Q: What is the target?

A: A Bacilli protein containing an Mrr-like N-terminal domain, a domain associated with restriction systems.

Q: The target sequence is: MAIPGFQDFMYPFLQILGDGKEHRLQDLYKELANHFQLTDDEIEETLPSGKQTVLVNRIGWTRTYLNKAGLIKVVR

The starting minibinder is: QSAMQQAFNFMKENPDFMDALQDGGPSSYSPAAVAKLKEQARKFKELMKSSPEFRDMFEDHGGKFEDLVKKLEQ

Predicted starting complex, target first:
Amino acid sequence: MAIPGFQDFMYPFLQILGDGKEHRLQDLYKELANHFQLTDDEIEETLPSGKQTVLVNRIGWTRTYLNKAGLIKVVR
Amino acid sequence: QSAMQQAFNFMKENPDFMDALQDGGPSSYSPAAVAKLKEQARKFKELMKSSPEFRDMFEDHGGKFEDLVKKLEQ
Repeated sequence: MAIPGFQDFMYPFLQILGDGKEHRLQDLYKELANHFQLTDDEIEETLPSGKQTVLVNRIGWTRTYLNKAGLIKVVR
Repeated sequence: QSAMQQAFNFMKENPDFMDALQDGGPSSYSPAAVAKLKEQARKFKELMKSSPEFRDMFEDHGGKFEDLVKKLEQ
């Protein structure tokens, strides 16, 4: 029903990276949306600026937190 | 470790502040939203002062935080 909070993305984010391979963010967004069976409306819901979706923003905070915690490495 | 817990707890408990911090939000906020966001901003600022890891987590968001605070005061 609602898009998950950043904390709910943490475990599946780590599971996807568990293969040790590099993952593109665009692919991670799709895989995480599928994990939670998000509807098209949920995937497309934008923040008020229209610049970013709620989904992308929440996953972005998940990535930031996990990176600062030393649990993932952000490459690029 | 306890400093990372503080960042986690703040982010988990204040998703609307996190959205506003990153996005800038609508052109104006309702008075109720302003009051809530101001209290969240006060807590964010206190954690920035007291926790080096909290500061490190949000070091790239200082400008966005200042912009949000200015918007809330309008």

Where do they meet?

A: At a mostly helical site. The target presents nonpolar Phe6, Met10, Trp61 and Tyr65, positively charged Arg58 and Lys68, and a loop carrying Leu47, Pro48 and Ser49. All structures and outcomes here are computed, with no laboratory measurement. Each mutant is compared with the parent sequence, the best binder so far.

Q: Binder Phe8 packs against target Phe6, Gln7, Met10 and Tyr65, while binder Leu21 and Phe58 touch target Trp61. Do Phe8→Ile, Leu21→Asp and Phe58→Tyr enhance binding?

A: No, predicted binding falls sharply, and no reliable pose emerges. Putting a charge against Trp61 may be costly, but the three edits cannot be separated.

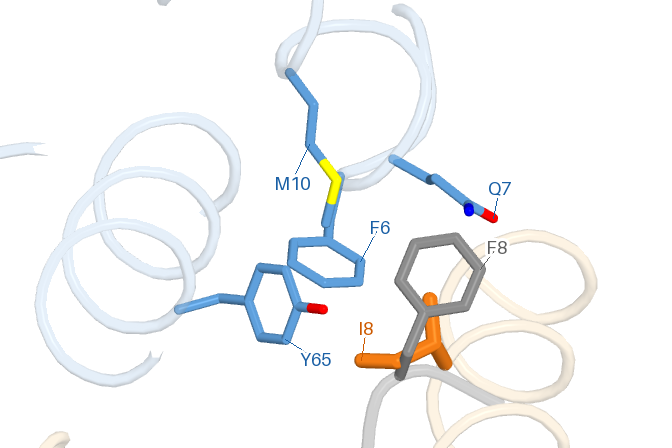
Phe8→Ile near target Phe6, Gln7, Met10 and Tyr65, with the old side chain gray, the new one orange and target residues blue. Only one of the repeated predictions is pictured each time, with dashes for its possible hydrogen bonds; the text counts only contacts that most of the models share.

Q: At two of those positions, do Phe8→Ala and Phe58→Trp make a better or worse binder?

A: A worse one, as modelled. Trp58 still meets target Trp61, but Ala8 reaches only target Tyr65, probably leaving that nonpolar patch underfilled.

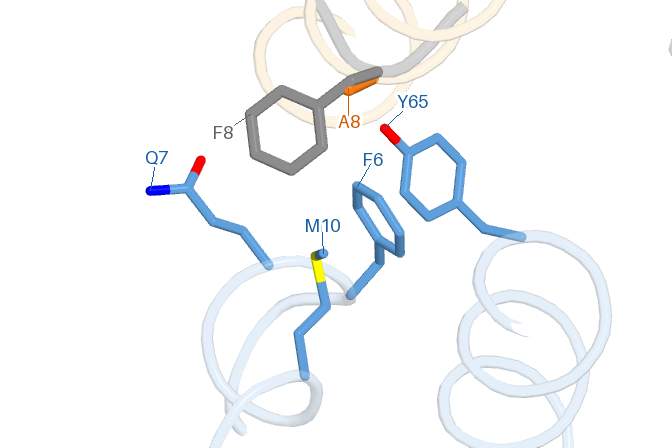
Phe8→Ala beside target Phe6, Gln7, Met10 and Tyr65.

Q: Binder Asp19 touches target Leu47, hydrogen-bonds to Asn57 and forms a salt bridge with Arg58. Binder Gln22 rests on target Asn57 and Trp61. Are Asp19→Glu and Gln22→Ser harmful or helpful?

A: Helpful, by prediction, and both enter the parent sequence. Glu19 keeps Leu47 and the salt bridge, while Ser22 takes over hydrogen bonding to Asn57 and still touches Trp61. A longer acid and a smaller neighbor may fit better together.

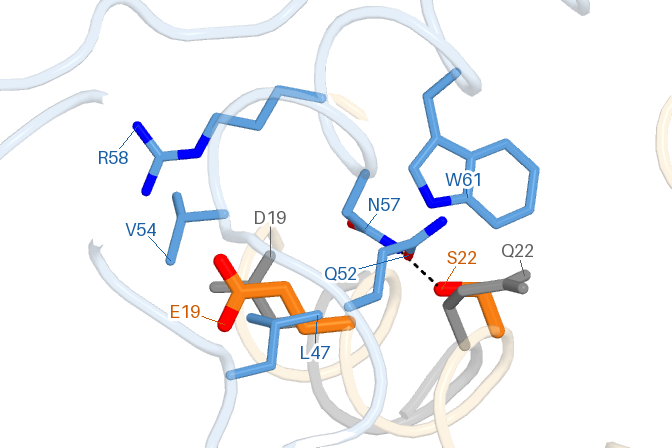
Asp19→Glu and Gln22→Ser with target Leu47, Asn57, Arg58 and Trp61.

Q: Binder Asp23 touches target Leu47 and hydrogen-bonds to Ser49. Does Asp23→Phe, with Phe8→Tyr at the target's Phe6 patch, strengthen binding?

A: No, computed binding gets weaker. Tyr8 keeps the same partners. Phe23 lies against target Leu47, Lys51 and Gln52, but its ring cannot supply the hydrogen bond, a plausible cost.

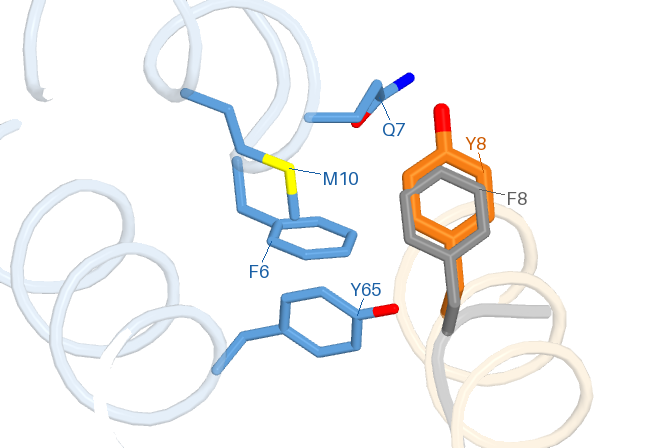
Phe8→Tyr among target Phe6, Gln7, Met10 and Tyr65.

Q: Binder Met18 packs on target Trp61 and bonds to it through the backbone, and binder Ser22 touches target Asn57 and Trp61. Do Met18→Asn and Ser22→Lys enhance binding?

A: No, the predicted loss is large, with no dependable pose. Asparagine offers the tryptophan less nonpolar surface, and lysine may crowd the site.

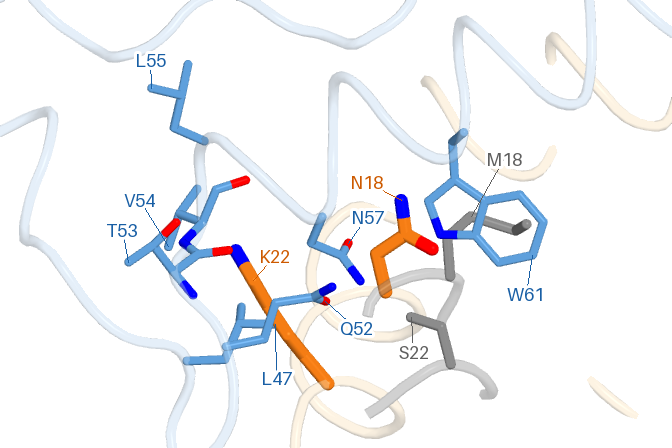
Met18→Asn and Ser22→Lys, laid onto the parent's pose, near target Asn57 and Trp61.

Q: Binder His61 also lies against target Trp61. Is the binder better or worse with His61→Asn plus Asp23→Gln at the target's Ser49 loop?

A: Worse, in the prediction. Asn61 only grazes Trp61, and Gln23 only grazes target Ser49 and Lys51. Both edits seem to loosen existing contacts.

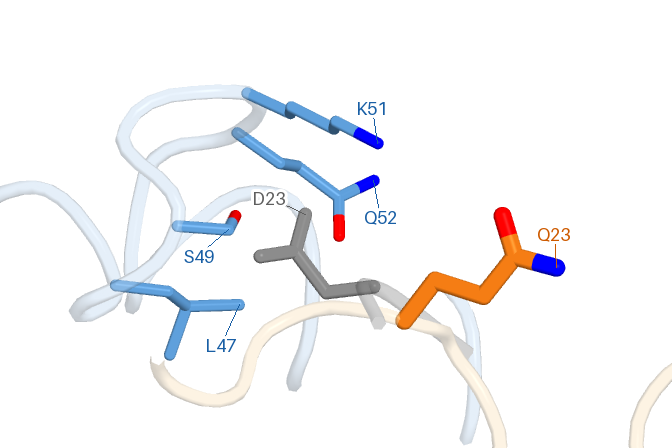
Asp23→Gln near target Leu47, Ser49 and Lys51.

Q: Are Asp23→Asn, at that loop, and Phe58→Tyr, at target Trp61, harmful or helpful?

A: Very harmful, as computed. The pose shifts, Asn23 loses the Ser49 hydrogen bond, and Tyr58 has no stable partner. Asparagine is close to aspartate in shape, so the charge may matter, though tyrosine's added hydroxyl could equally be responsible.

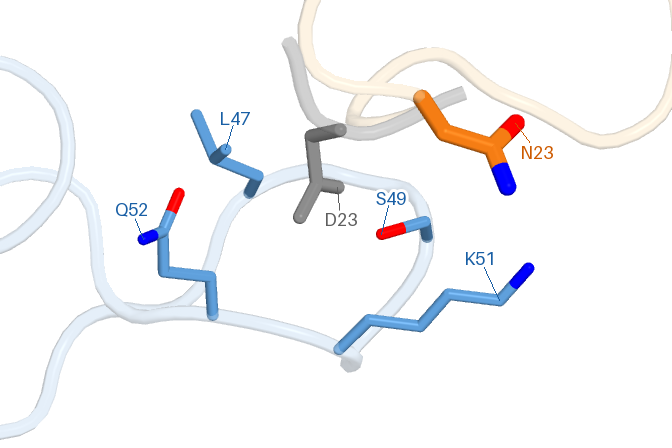
Asp23→Asn near target Leu47, Ser49 and Lys51.

Q: Binder Pro15 makes no lasting target contact, and binder Gly25 brushes target Pro48 and Ser49. Do Pro15→Ala and Gly25→Ser strengthen binding?

A: Yes, predicted binding strengthens, and both are kept. Their own contacts are unchanged, but binder Asp23 regains packing on Ser49 and a hydrogen bond to its backbone. The effect may be indirect, through the shape of the binder's second helix and the following loop.

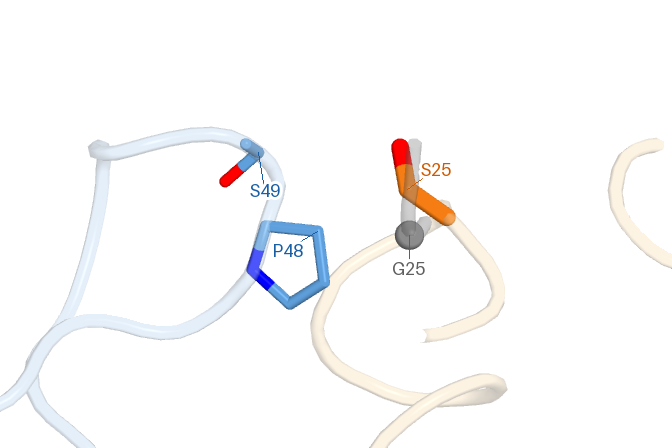
Gly25→Ser beside target Pro48 and Ser49.

Q: Binder Asp56 forms a salt bridge with target Lys68. Does Asp56→Glu enhance binding alongside Phe8→Tyr, at the Phe6 patch, and Asp23→Phe, at the Ser49 loop?

A: No, modelled binding drops steeply and the pose is uncertain. Losing both of Asp23's hydrogen bonds is a plausible cause, though it is not isolated.

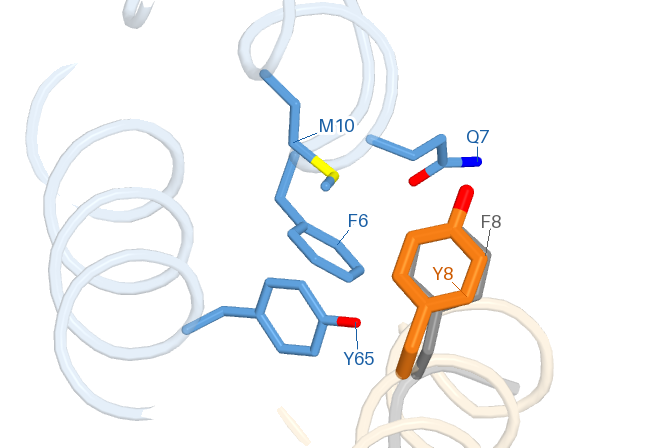
Phe8→Tyr near target Phe6, Gln7, Met10 and Tyr65.

Q: Binder Glu19 pairs with target Arg58, Asp23 bonds to target Ser49, and both touch target Leu47. Do Glu19→Ile and Asp23→Ser give a better or worse binder?

A: A far worse one, by prediction, without a trustworthy pose. Isoleucine cannot form the salt bridge, and removing two acids near a positive target residue probably weakens the attraction.

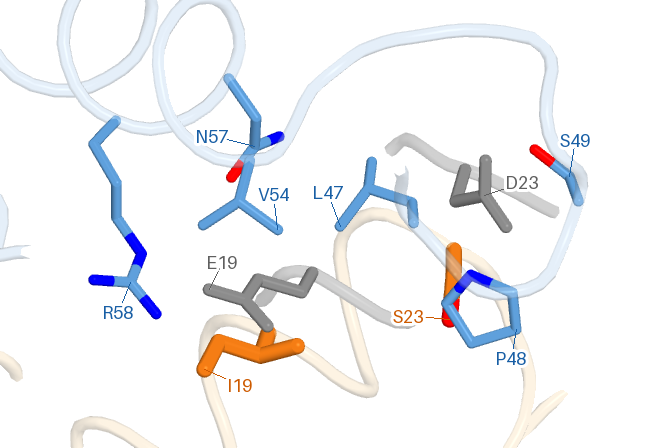
Glu19→Ile and Asp23→Ser near target Leu47, Ser49 and Arg58.

Q: Binder Met4 covers target Tyr65, Lys68 and Ala69. Binder Ser22 bonds to target Asn57, and binder Ser25 skims the target's loop. Are Met4→Ala, Ser22→Ala and Ser25→Glu harmful or helpful?

A: The prediction is strongly harmful. Ala4 retains only Tyr65, and Ala22 loses the hydrogen bond. Glu25 gains a salt bridge to target Lys51, apparently too little to compensate.

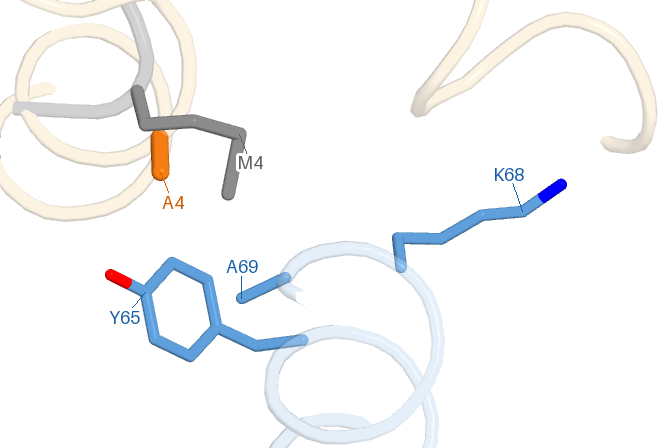
Met4→Ala beside target Tyr65, Lys68 and Ala69.

Q: Binder Ser50 and Gly62 have no steady target partners. Do Ser50→Ala and Gly62→Glu, with Phe8→Tyr at the Phe6 patch, strengthen binding?

A: Yes, computed binding is stronger, and all three join the parent sequence. Tyr8 keeps the same partners and the other two stay off the interface, so contacts do not explain the gain. Alanine and glutamate may stabilize the binder's helices. Tyrosine is evidently tolerated, which casts more suspicion on Phe23 in the earlier mutants.

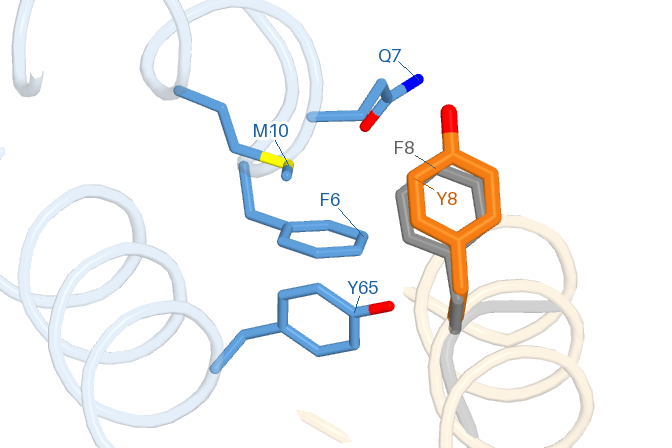
Phe8→Tyr against target Phe6, Gln7, Met10 and Tyr65.

Q: Binder Asp56 now only brushes target Lys68, while Asp23 still bonds twice to target Ser49. Do Asp23→Phe and Asp56→Glu enhance binding here?

A: No, they greatly reduce predicted binding. Glu56 finds no steady partner. Phe23 touches target Leu47 and Gln52, but only its backbone bonds to Ser49. This edge of the site seems to prefer a small acid to a ring.

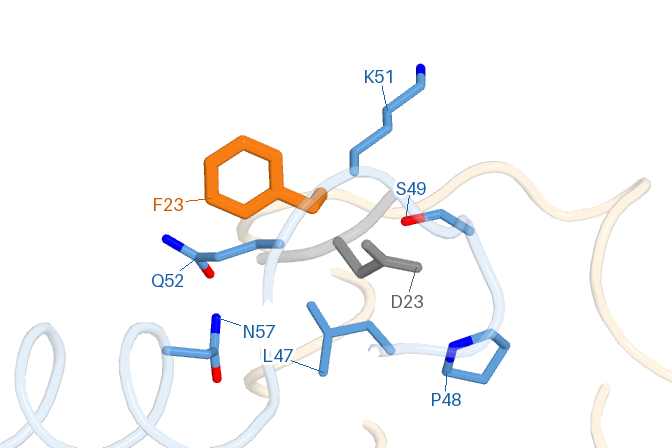
Asp23→Phe with target Leu47, Ser49 and Gln52.

Q: Binder Gln5 has no steady contact, Asp56 brushes target Lys68, and Phe58 rests on target Trp61. Is the binder better or worse with Gln5→Ala, Asp56→Glu and Phe58→Ile?

A: Better, as modelled, and all three carry forward. Glu56 packs against Lys68 and forms a salt bridge, perhaps helped by its extra reach, though it made none alongside Phe23. Ile58 keeps Trp61, so a ring appears unnecessary there. Ala5 grazes target Tyr65, and binder Met57 now touches target Thr64. No single edit can take the credit.

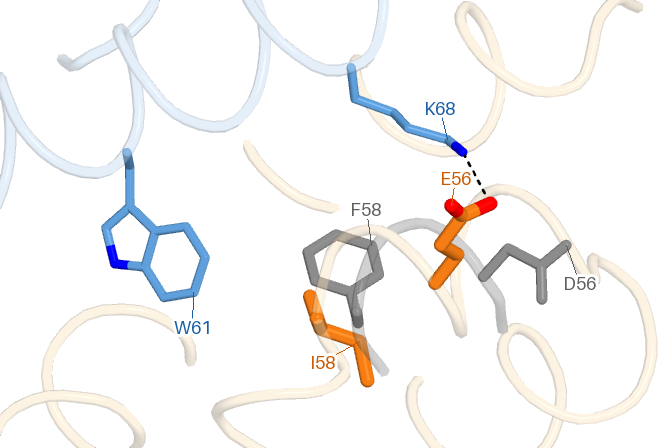
Asp56→Glu and Phe58→Ile with target Trp61 and Lys68.

Q: Binder Met11 touches target Phe6, Trp61 and Tyr65, and binder Met57 touches target Thr64, Tyr65 and Lys68. Are Met11→Phe and Met57→Val, plus Glu19→Asp opposite target Arg58, harmful or helpful?

A: Markedly harmful, in the prediction. Phe11 and Asp19 keep their partners, and Asp19 adds a bond to target Asn57. But Val57 hardly reaches the target, and binder Glu56 loses Lys68. The short, branched valine may be a poor substitute for flexible methionine.

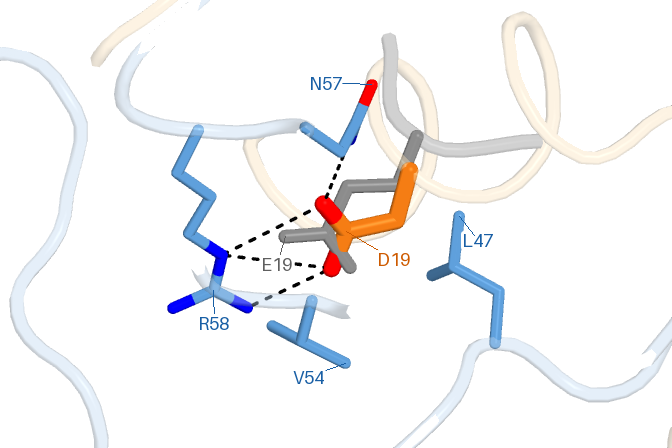
Glu19→Asp near target Leu47, Asn57 and Arg58.

Q: Binder Met4 spans target Tyr65, Lys68 and Ala69, binder Ser22 bonds to target Asn57, and binder Glu53 grazes Lys68. Do Met4→Trp, Ser22→Val and Glu53→Gln strengthen binding?

A: No, predicted binding gets much weaker. Trp4 packs on the same residues but loses a backbone hydrogen bond to Tyr65. Val22 cannot bond to Asn57, Gln53 has no stable contact, and binder Glu56 loses its salt bridge. Added bulk and lost polar contacts may both contribute.

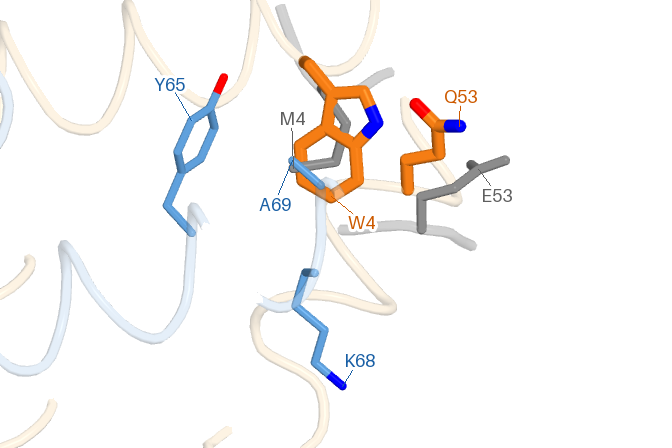
Met4→Trp and Glu53→Gln near target Tyr65, Lys68 and Ala69.

Q: Binder Ser25 skims target Pro48 and Ser49, and binder His61 lies on target Trp61. Do Ser25→Thr and His61→Gln enhance binding?

A: No, computed binding is far lower. Thr25 grazes only Ser49, and binder Ser22 loses Trp61. Yet Gln61 touches target Gly60 and Trp61 and hydrogen-bonds to Thr64, so contacts explain the drop poorly. Histidine's ring may simply suit the tryptophan better.

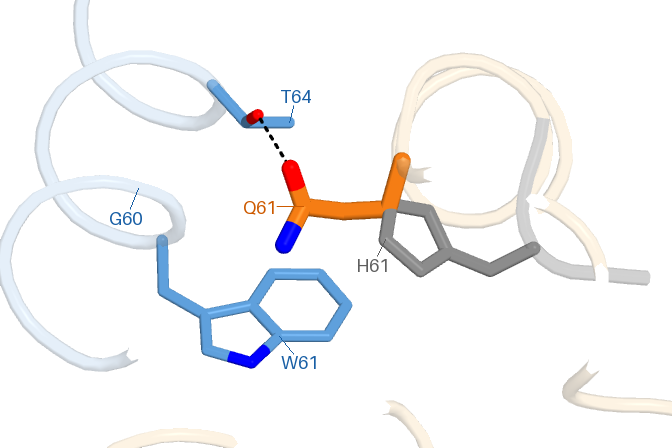
His61→Gln, with the old binder laid onto the new pose, near target Gly60, Trp61 and Thr64.

Q: Which design is best overall?

A: The parent sequence formed by Gln5→Ala, Asp56→Glu and Phe58→Ile, which also carries Phe8→Tyr, Pro15→Ala, Asp19→Glu, Gln22→Ser, Gly25→Ser, Ser50→Ala and Gly62→Glu. It is predicted to bind far better than the start, with a confidently modelled interface.

Its sequence is: QSAMAQAYNFMKENADFMEALSDGSPSSYSPAAVAKLKEQARKFKELMKASPEFREMIEDHEGKFEDLVKKLEQ

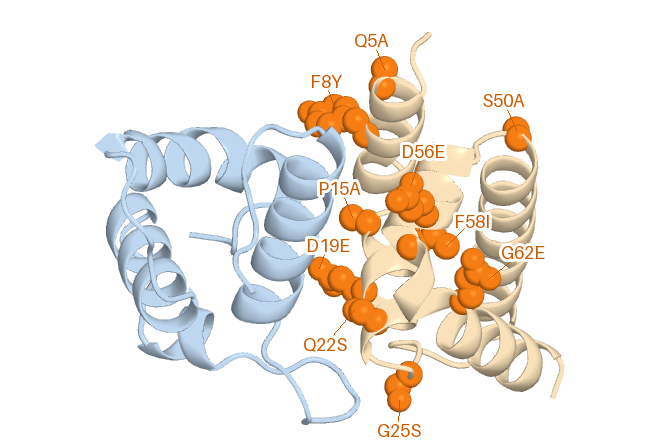
The final complex, with the target pale blue, the binder pale orange and side chains that differ from the start as orange spheres.

Q: What does this target want from a binder?

A: The predictions favor largely nonpolar cover for target Trp61, from binder Met11, Met18, Leu21, Ile58 and His61. They favor an aromatic ring at binder position 8 for the Phe6 patch, and methionines at 4 and 57 around target Tyr65 and Lys68. Around that core they favor binder Glu19 for target Arg58, Glu56 for Lys68, Asp23 for Ser49, and a small hydrogen-bonding Ser22 for Asn57.

They disfavor replacing binder Asp23, shrinking positions 4, 8 or 57, removing the hydroxyl at 22, and making 18 or 21 polar. Every mutant combines edits, so these preferences are inferences.